The starting design was a nanobody against the small subunit of nitrite reductase (NADH) from Actinomycetota. All structures and binding effects were predicted by computation, with no experimental measurements.

Target sequence: MTALREDLETTCWTPVCSYTDLLPERGACALVDGRQVALFRTFDGVLYAIGNHDPFSGAQVLSRGIVGTRTGEPCVASPMHKQVFSLVTGVCLDDPAVSVPTYPVRVAADGAVEVGAG

Starting nanobody: QVQLVESGGGLVQAGGSLRLSCAASGRTSSIDAIAWFRRAPGKEREFVAAISWRTGSKYYTDSVKGRFTISRDHAKNTVSLQMNSLRPEDTAVYYCAAKLPDGDRWSENGSWGQGTRVTVSA

This is the structural model for those sequences.
């Protein structure tokens, strides 16, 4: 991988699973560049990726959370505590000074789910 | 790579209103959210309000709910904070900040603006 072979994209995409491996309204965890990333497929088929680390409990558990909506925004409630995070922004809806990282996610032409490096 | 400029502060009597503006430039397509924070004399910086860049969802600290309204102008890459029913305890320097996708905090590496001072007299 050299800097001179092509115009480098700012995002490196890592394939992590097949789209059909993701269950609607369920989370899954993937390792992307040594980081645990929680992946969600919402009922309408849209994909979201956030960090798996719950800043309130200190545990890597957000992929095990309960997916829902709050005021139309897709979100996940931590299984360790009731704090709810936006899947769109990573902001904690209960304490907006606190947030988790978000990651770009896409489905490639072959059906692979790819997560962007931050 | 995102630059934020605050404006709209001033002196106002209690019960009055002000509208703050936050103008974003640079790589604004990557922004997750824009927030307002404030710092009163002798206090830590505290969260006031935020708005999602894509969905328009709005987030408020409890002390400002019903009095402040955050909004985004889709055409101008600006975020406004309409502050109504102002109280002396709202006196502070107000800052806007961006949340970027791969960051887990507001205003990384000097993303804080200069701030705009709001003074609410009794």
């Amino acid at each position: 991988m050299t800097a001179l072979r092509e115009d480098l994209e700012t995002t490196c995409w890592t394939p992590v699973c097949s789209y059909t491996d993701l269950l609607p309204e369920r989370g899954a965890c993937a390792l992307v560049d040594g980081r645990q990333v929680a992946l969600f497929r919402t009922f309408d088929g849209v994909l979201y990726a956030i960090g798996n680390h719950d800043p309130f409990s200190g545990a890597q558990v957000l992929s095990r959370g309960i997916v829902g909506t709050r005021t139309g925004e897709p979100c996940v409630a931590s299984p360790m505590h009731k704090q709810v995070f936006s899947l769109v922004t990573g902001v904690c809806l209960d304490d907006p000074a606190v947030s988790v990282p978000t990651y770009p996610v896409r489905v490639a032409a072959d059906g692979a789910v790819e997560v962007g490096a931050g | 790579q995102v630059q934020l400029v605050e404006s709209g502060g001033g002196l106002v009597q209690a019960g009055g209103s002000l509208r703050l503006s936050c103008a974003a430039s640079g790589r604004t397509s990557s922004i997750d959210a824009i927030a307002w924070f404030r710092r009163a004399p002798g206090k830590e910086r505290e969260f006031v309000a935020a708005i999602s860049w894509r969905t328009g969802s709005k987030y408020y600290t409890d002390s400002v709910k019903g009095r402040f309204t955050i909004s985004r102008d889709h055409a101008k890459n600006t975020v406004s904070l309409q502050m109504n029913s102002l109280r002396p305890e709202d006196t502070a320097v107000y800052y806007c900040a961006a949340k970027l996708p791969d960051g887990d905090r507001w205003s990384e590496n000097g993303s804080w603006g200069q701030g705009t001072r709001v003074t609410v007299s009794a």

Numbering runs sequentially along each chain, without an antibody scheme. The binder sat mostly on target loops. Its CDR1 residues D32 and A33 rested on target T89, while T55, S57 and Y59 in CDR2 hydrogen-bonded to target E73. CDR3 followed target residues S99 to T102, with binder K99 bonding to the backbone of target T89 and V100. Binder F47, Y59 and W106 together covered a nonpolar patch formed by target V91, L93 and P96.

## Candidate 1: S57T

S57T in CDR2 ranked far better and became the parent sequence. Threonine kept serine's hydrogen bond to target E73 and also packed against that residue, while binder D104 gained contact with target V100. The extra methyl group probably improved the fit without sacrificing the hydroxyl.

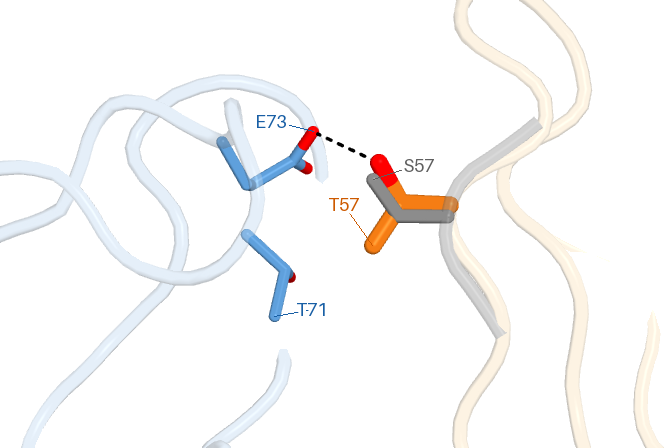
S57T beside target T71 and E73, with the old side chain gray, the new one orange and target residues blue. The close-ups each come from a single predicted structure, whose polar contacts are dashed; some don't hold up in repeat predictions, and the text doesn't count them.

## Candidate 2: G103S

G103S in CDR3 was predicted to strengthen binding and was carried forward. Serine, like glycine, only grazed the target. However, the backbone hydrogen bond to target T102 passed from binder P101 to binder D102, which also gained packing against target Y103, suggesting that the loop had settled differently.

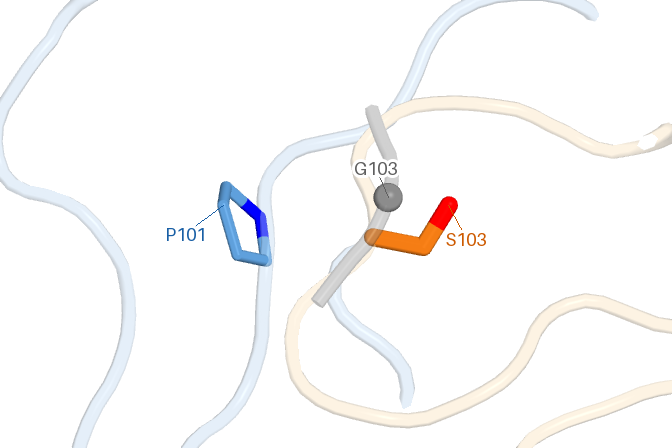
G103S near target P101.

## Candidate 3: K58T

K58T in CDR2 ranked about the same and was not kept. Neither side chain made a lasting target contact, which probably explained the indifference to losing a charge.

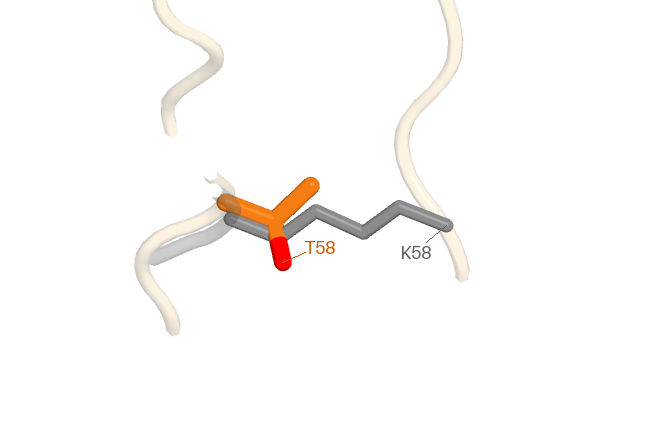
K58T, with no target residue close enough to show.

## Candidate 4: S103E and W106L

With S103E and W106L in CDR3, the modelled interaction got much weaker. Position 103 stayed peripheral. Leucine made new backbone hydrogen bonds but lost tryptophan's packing against target V91 and its bond to the target P96 backbone. Binder D102 also lost its bonds to target R35 and T102. Neither change could be blamed separately.

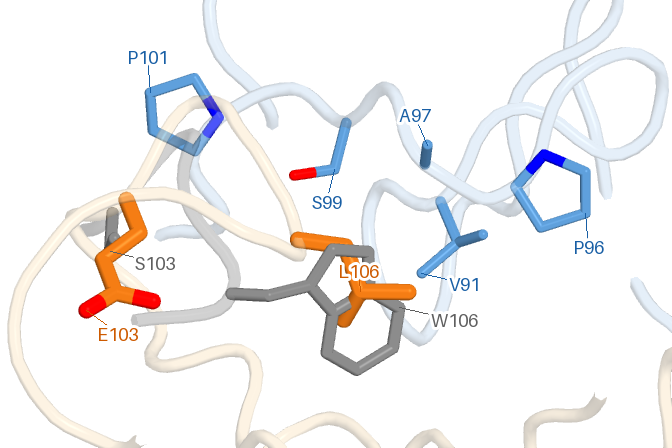
S103E and W106L with target V91, P96, A97, S99 and P101.

## Candidate 5: D104Q

D104Q in CDR3 was computed to be unfavorable. Glutamine retained the backbone bond to target S99 and contact with target P101, but no longer packed against target V100. Binder D102 also lost contact with target Y103, so the longer side chain may have unsettled the loop.

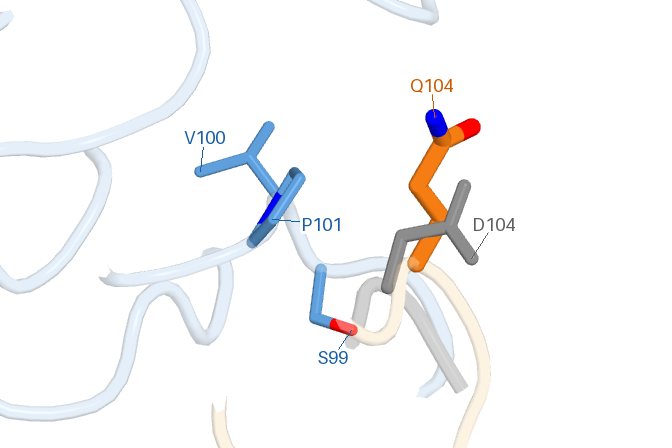
D104Q beside target S99, V100 and P101.

## Candidate 6: D32A

D32A in CDR1 ranked worse. Alanine still touched target T89 but, lacking the carboxylate, neither bonded to nor packed against target T102. The effect apparently spread to CDR3, where binder D102 lost its contacts with target R35, T102 and Y103.

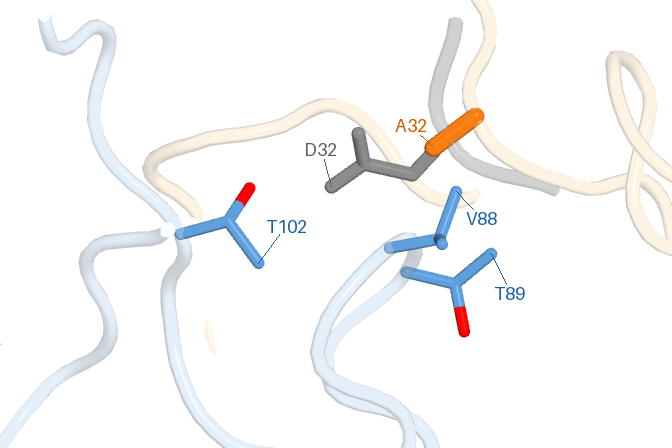
D32A with target V88, T89 and T102.

## Candidate 7: D32Y

D32Y was predicted to weaken binding greatly. Tyrosine lay against target T102 without aspartate's hydrogen bond and lost contact with target T89, while binder D102 lost its salt bridge to target R35. The ring was probably too bulky for this site.

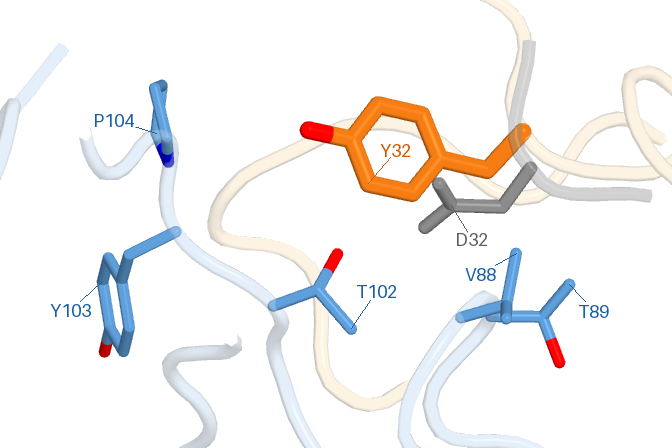
D32Y among target V88, T89, T102, Y103 and P104.

## Candidate 8: D102G and W106L

Pairing D102G with W106L in CDR3 made the modelled interaction weaker. Glycine preserved the backbone bond to target T102 but gave up the salt bridge to target R35 and packing against target Y103. Leucine only skimmed the patch that tryptophan had covered. Either loss could have contributed.

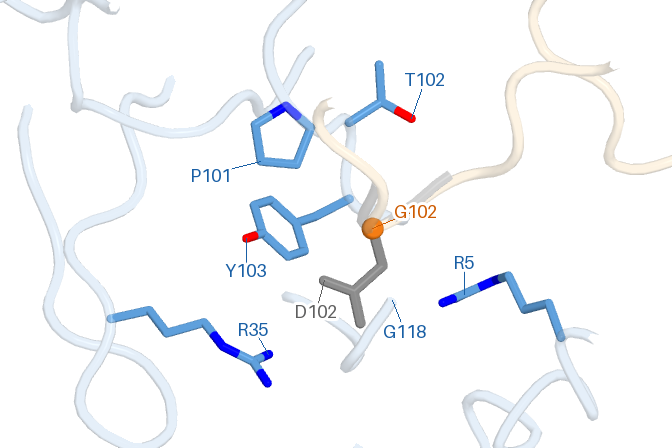
D102G with target residues including R35, T102 and Y103.

## Candidate 9: D32N and D104E

D32N in CDR1 and D104E in CDR3 together ranked worse. Asparagine kept the hydrogen bond to target T102 and added one to the target T89 backbone, but stopped packing against T102. Glutamate lost contact with target V100, as glutamine had. The salt bridge from binder D102 to target R35 also disappeared, leaving several possible causes.

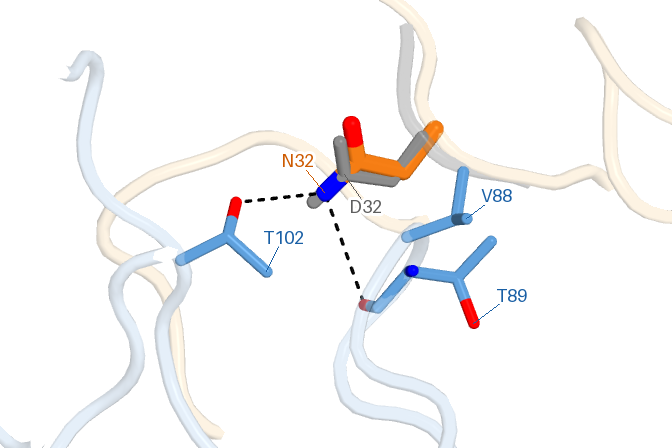
D32N beside target V88, T89 and T102.

## Candidate 10: K99Y and S103M

K99Y with S103M in CDR3 was far less likely to bind, by the model. No reliable binding arrangement emerged, so new contacts could not be assessed. Lysine's amine had bonded to the backbone of target T89 and V100, a role a rigid ring might fill poorly, although methionine's effect was not separated.

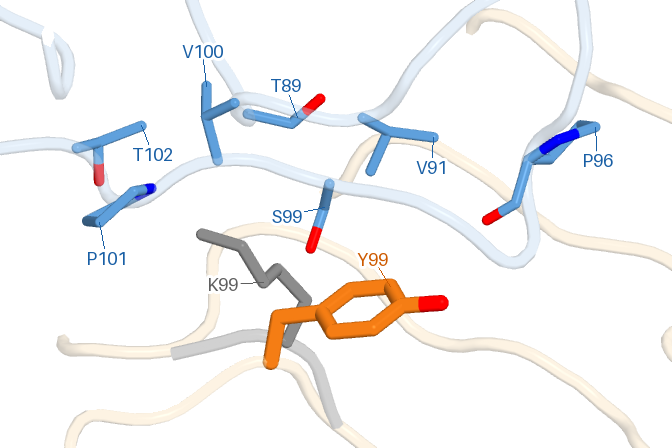
K99Y overlaid on the parent's pose, near target T89, S99 and V100.

## Candidate 11: D102Y and S103G

D102Y with S103G in CDR3 was computed to be favorable and became the parent sequence. Tyrosine gave up the salt bridge to target R35 but kept the backbone bond to target T102. It spread across target Y103, P104, G116, A117 and G118, also bonding to the G118 backbone. Glycine stayed peripheral. Because S103G restored the starting residue, only D102Y distinguished this design from the lower-ranked candidate 1, pointing to the ring's broader packing as the benefit.

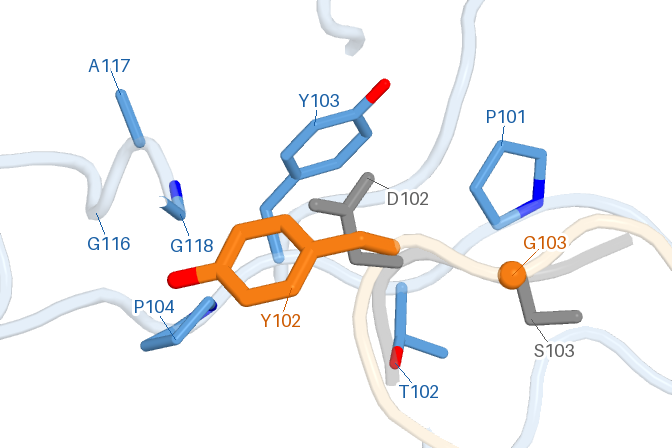
D102Y and S103G with target P101 to P104 and G116 to G118.

## Candidate 12: S52R and G103L

S52R in CDR2 with G103L in CDR3 ranked far worse. Arginine replaced serine's glancing contacts with packing against target E73, V88 and T89 and a salt bridge to E73. Meanwhile, binder T55 and A33 lost their contacts with those residues, suggesting that arginine crowded them out. Leucine hardly reached the target, but its contribution remained unresolved.

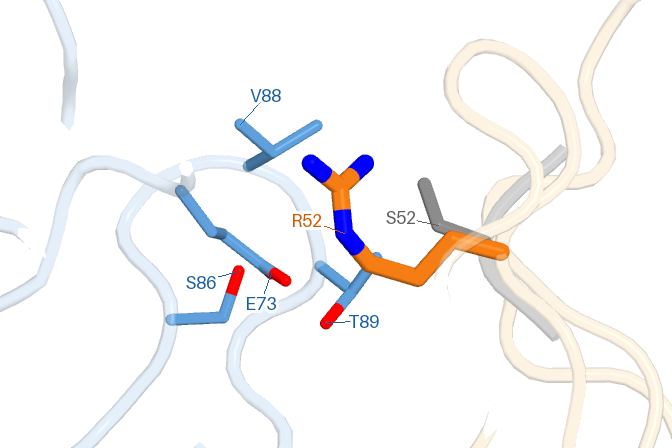
S52R among target E73, S86, V88 and T89.

## Candidate 13: W106F

W106F in CDR3 left predicted binding essentially unchanged and was not adopted. Phenylalanine kept contact with target V91 but lost the packing against target A97 and the bond to the target P96 backbone. An aromatic ring on V91 may have been enough.

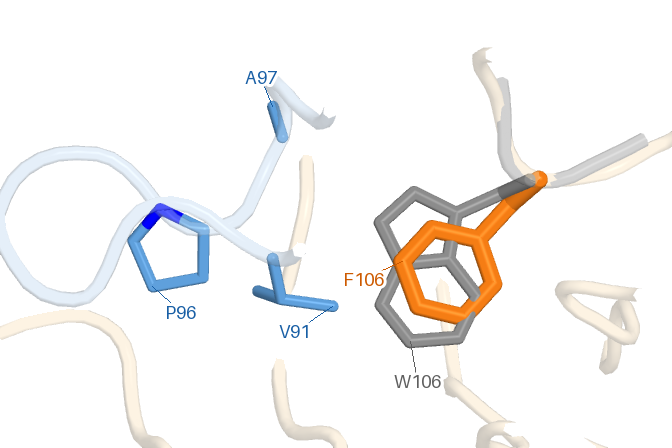
W106F beside target V91, P96 and A97.

## Candidate 14: R27K

R27K in CDR1 was computed to be neutral, so the parent sequence stood. Arginine had only brushed target E9, and lysine kept the charge without any stable contact, consistent with a minor role for this position.

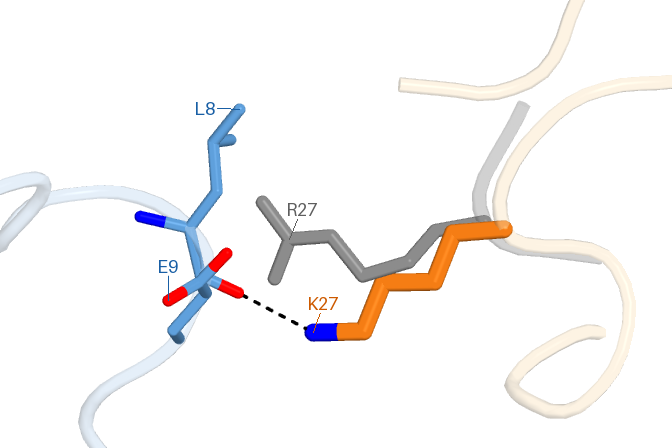
R27K near target L8 and E9.

## Candidate 15: S29H

The ranking hardly moved with S29H in CDR1, which was not retained. Serine had grazed target E6 and histidine found no consistent partner, so there was apparently little to lose.

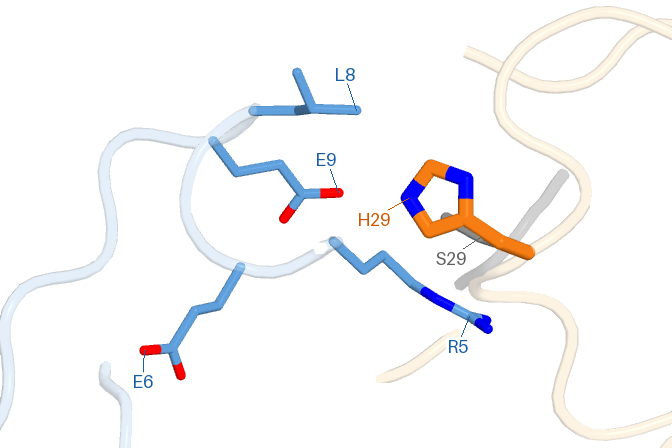
S29H near target R5, E6, L8 and E9.

## Candidate 16: Y102W and G103F

Y102W with G103F in CDR3 was about as likely to bind, by the model, and the parent sequence stayed. Tryptophan covered much the same surface as tyrosine, bonding to the backbone of target G116 instead of G118. Phenylalanine scarcely engaged the target, so the added bulk seemed to offer little.

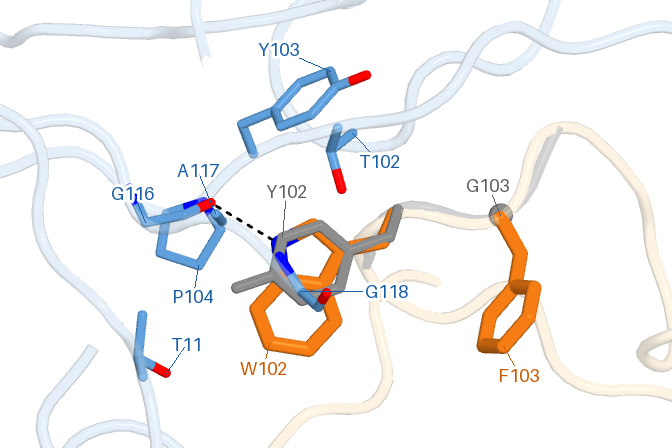
Y102W and G103F with target T11, T102 to P104 and G116 to G118.

## Candidate 17: D32N and D104S

D32N in CDR1 with D104S in CDR3 ranked about level and was set aside. The hydrogen bonds to target T102 and S99 survived, although these positions stopped packing against target T102 and P101. Unlike in candidate 9, the parent had no salt bridge to target R35 to lose, but the accompanying change also differed.

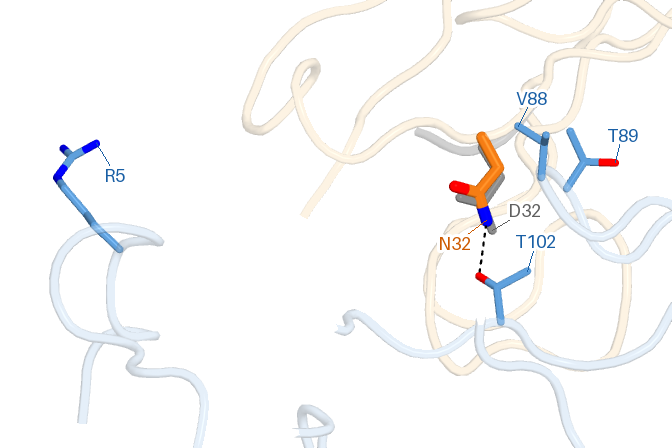
D32N with target R5, V88, T89 and T102.

## Candidate 18: R54K and D104I

R54K in CDR2 and D104I in CDR3 left the modelled interaction about as strong, and neither was kept. Lysine rested on target V88, which arginine had only brushed. Isoleucine preserved contact with target P101 and the backbone bond to target S99, suggesting that this parent needed no charge at binder position 104.

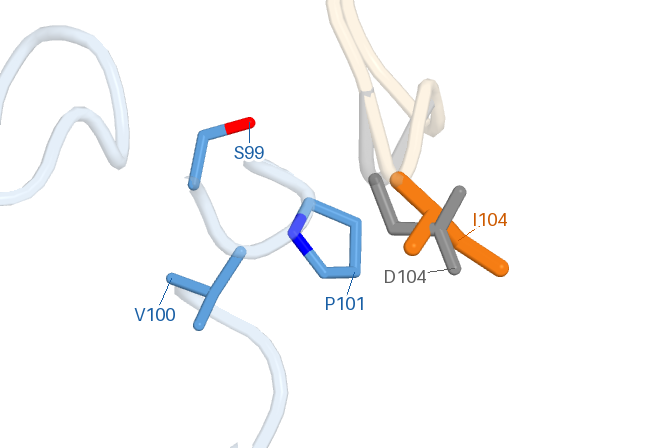
D104I beside target S99, V100 and P101.

## The resulting design

Candidate 11 was the best overall. It differed from the start by S57T and D102Y, ranked far better, and had a confidently predicted interface.

Final nanobody: QVQLVESGGGLVQAGGSLRLSCAASGRTSSIDAIAWFRRAPGKEREFVAAISWRTGTKYYTDSVKGRFTISRDHAKNTVSLQMNSLRPEDTAVYYCAAKLPYGDRWSENGSWGQGTRVTVSA

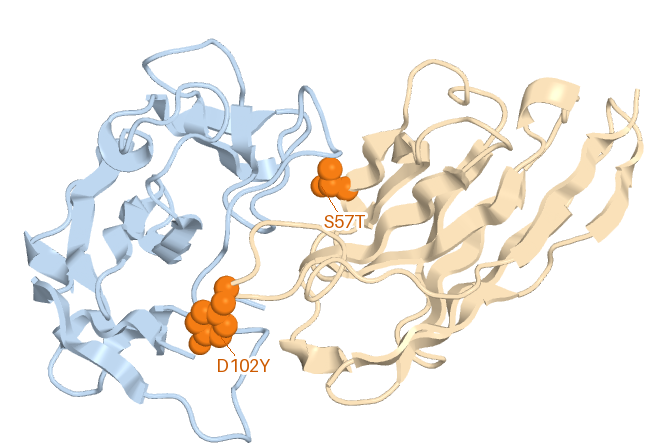
The final complex, with the target pale blue, the binder pale orange and the side chains changed by S57T and D102Y as orange spheres.

The predictions favored threonine at binder position 57, both bonding to and packing against target E73. At binder position 102 they favored tyrosine or tryptophan, covering target Y103, P104 and the C-terminus while the backbone bonded to target T102. The best-ranked designs also had a short hydrogen-bonding side chain at binder position 32, an aromatic ring at 106 against target V91, and lysine at 99 reaching the target backbone, although that lysine was never changed alone.

Binder positions 27, 29 and 58 tolerated the changes tried, while results at 103 and 104 varied with the residue and its context. The predictions argued against alanine or tyrosine at 32 and, less certainly because they came in pairs, against arginine at 52, tyrosine at 99 and leucine at 106.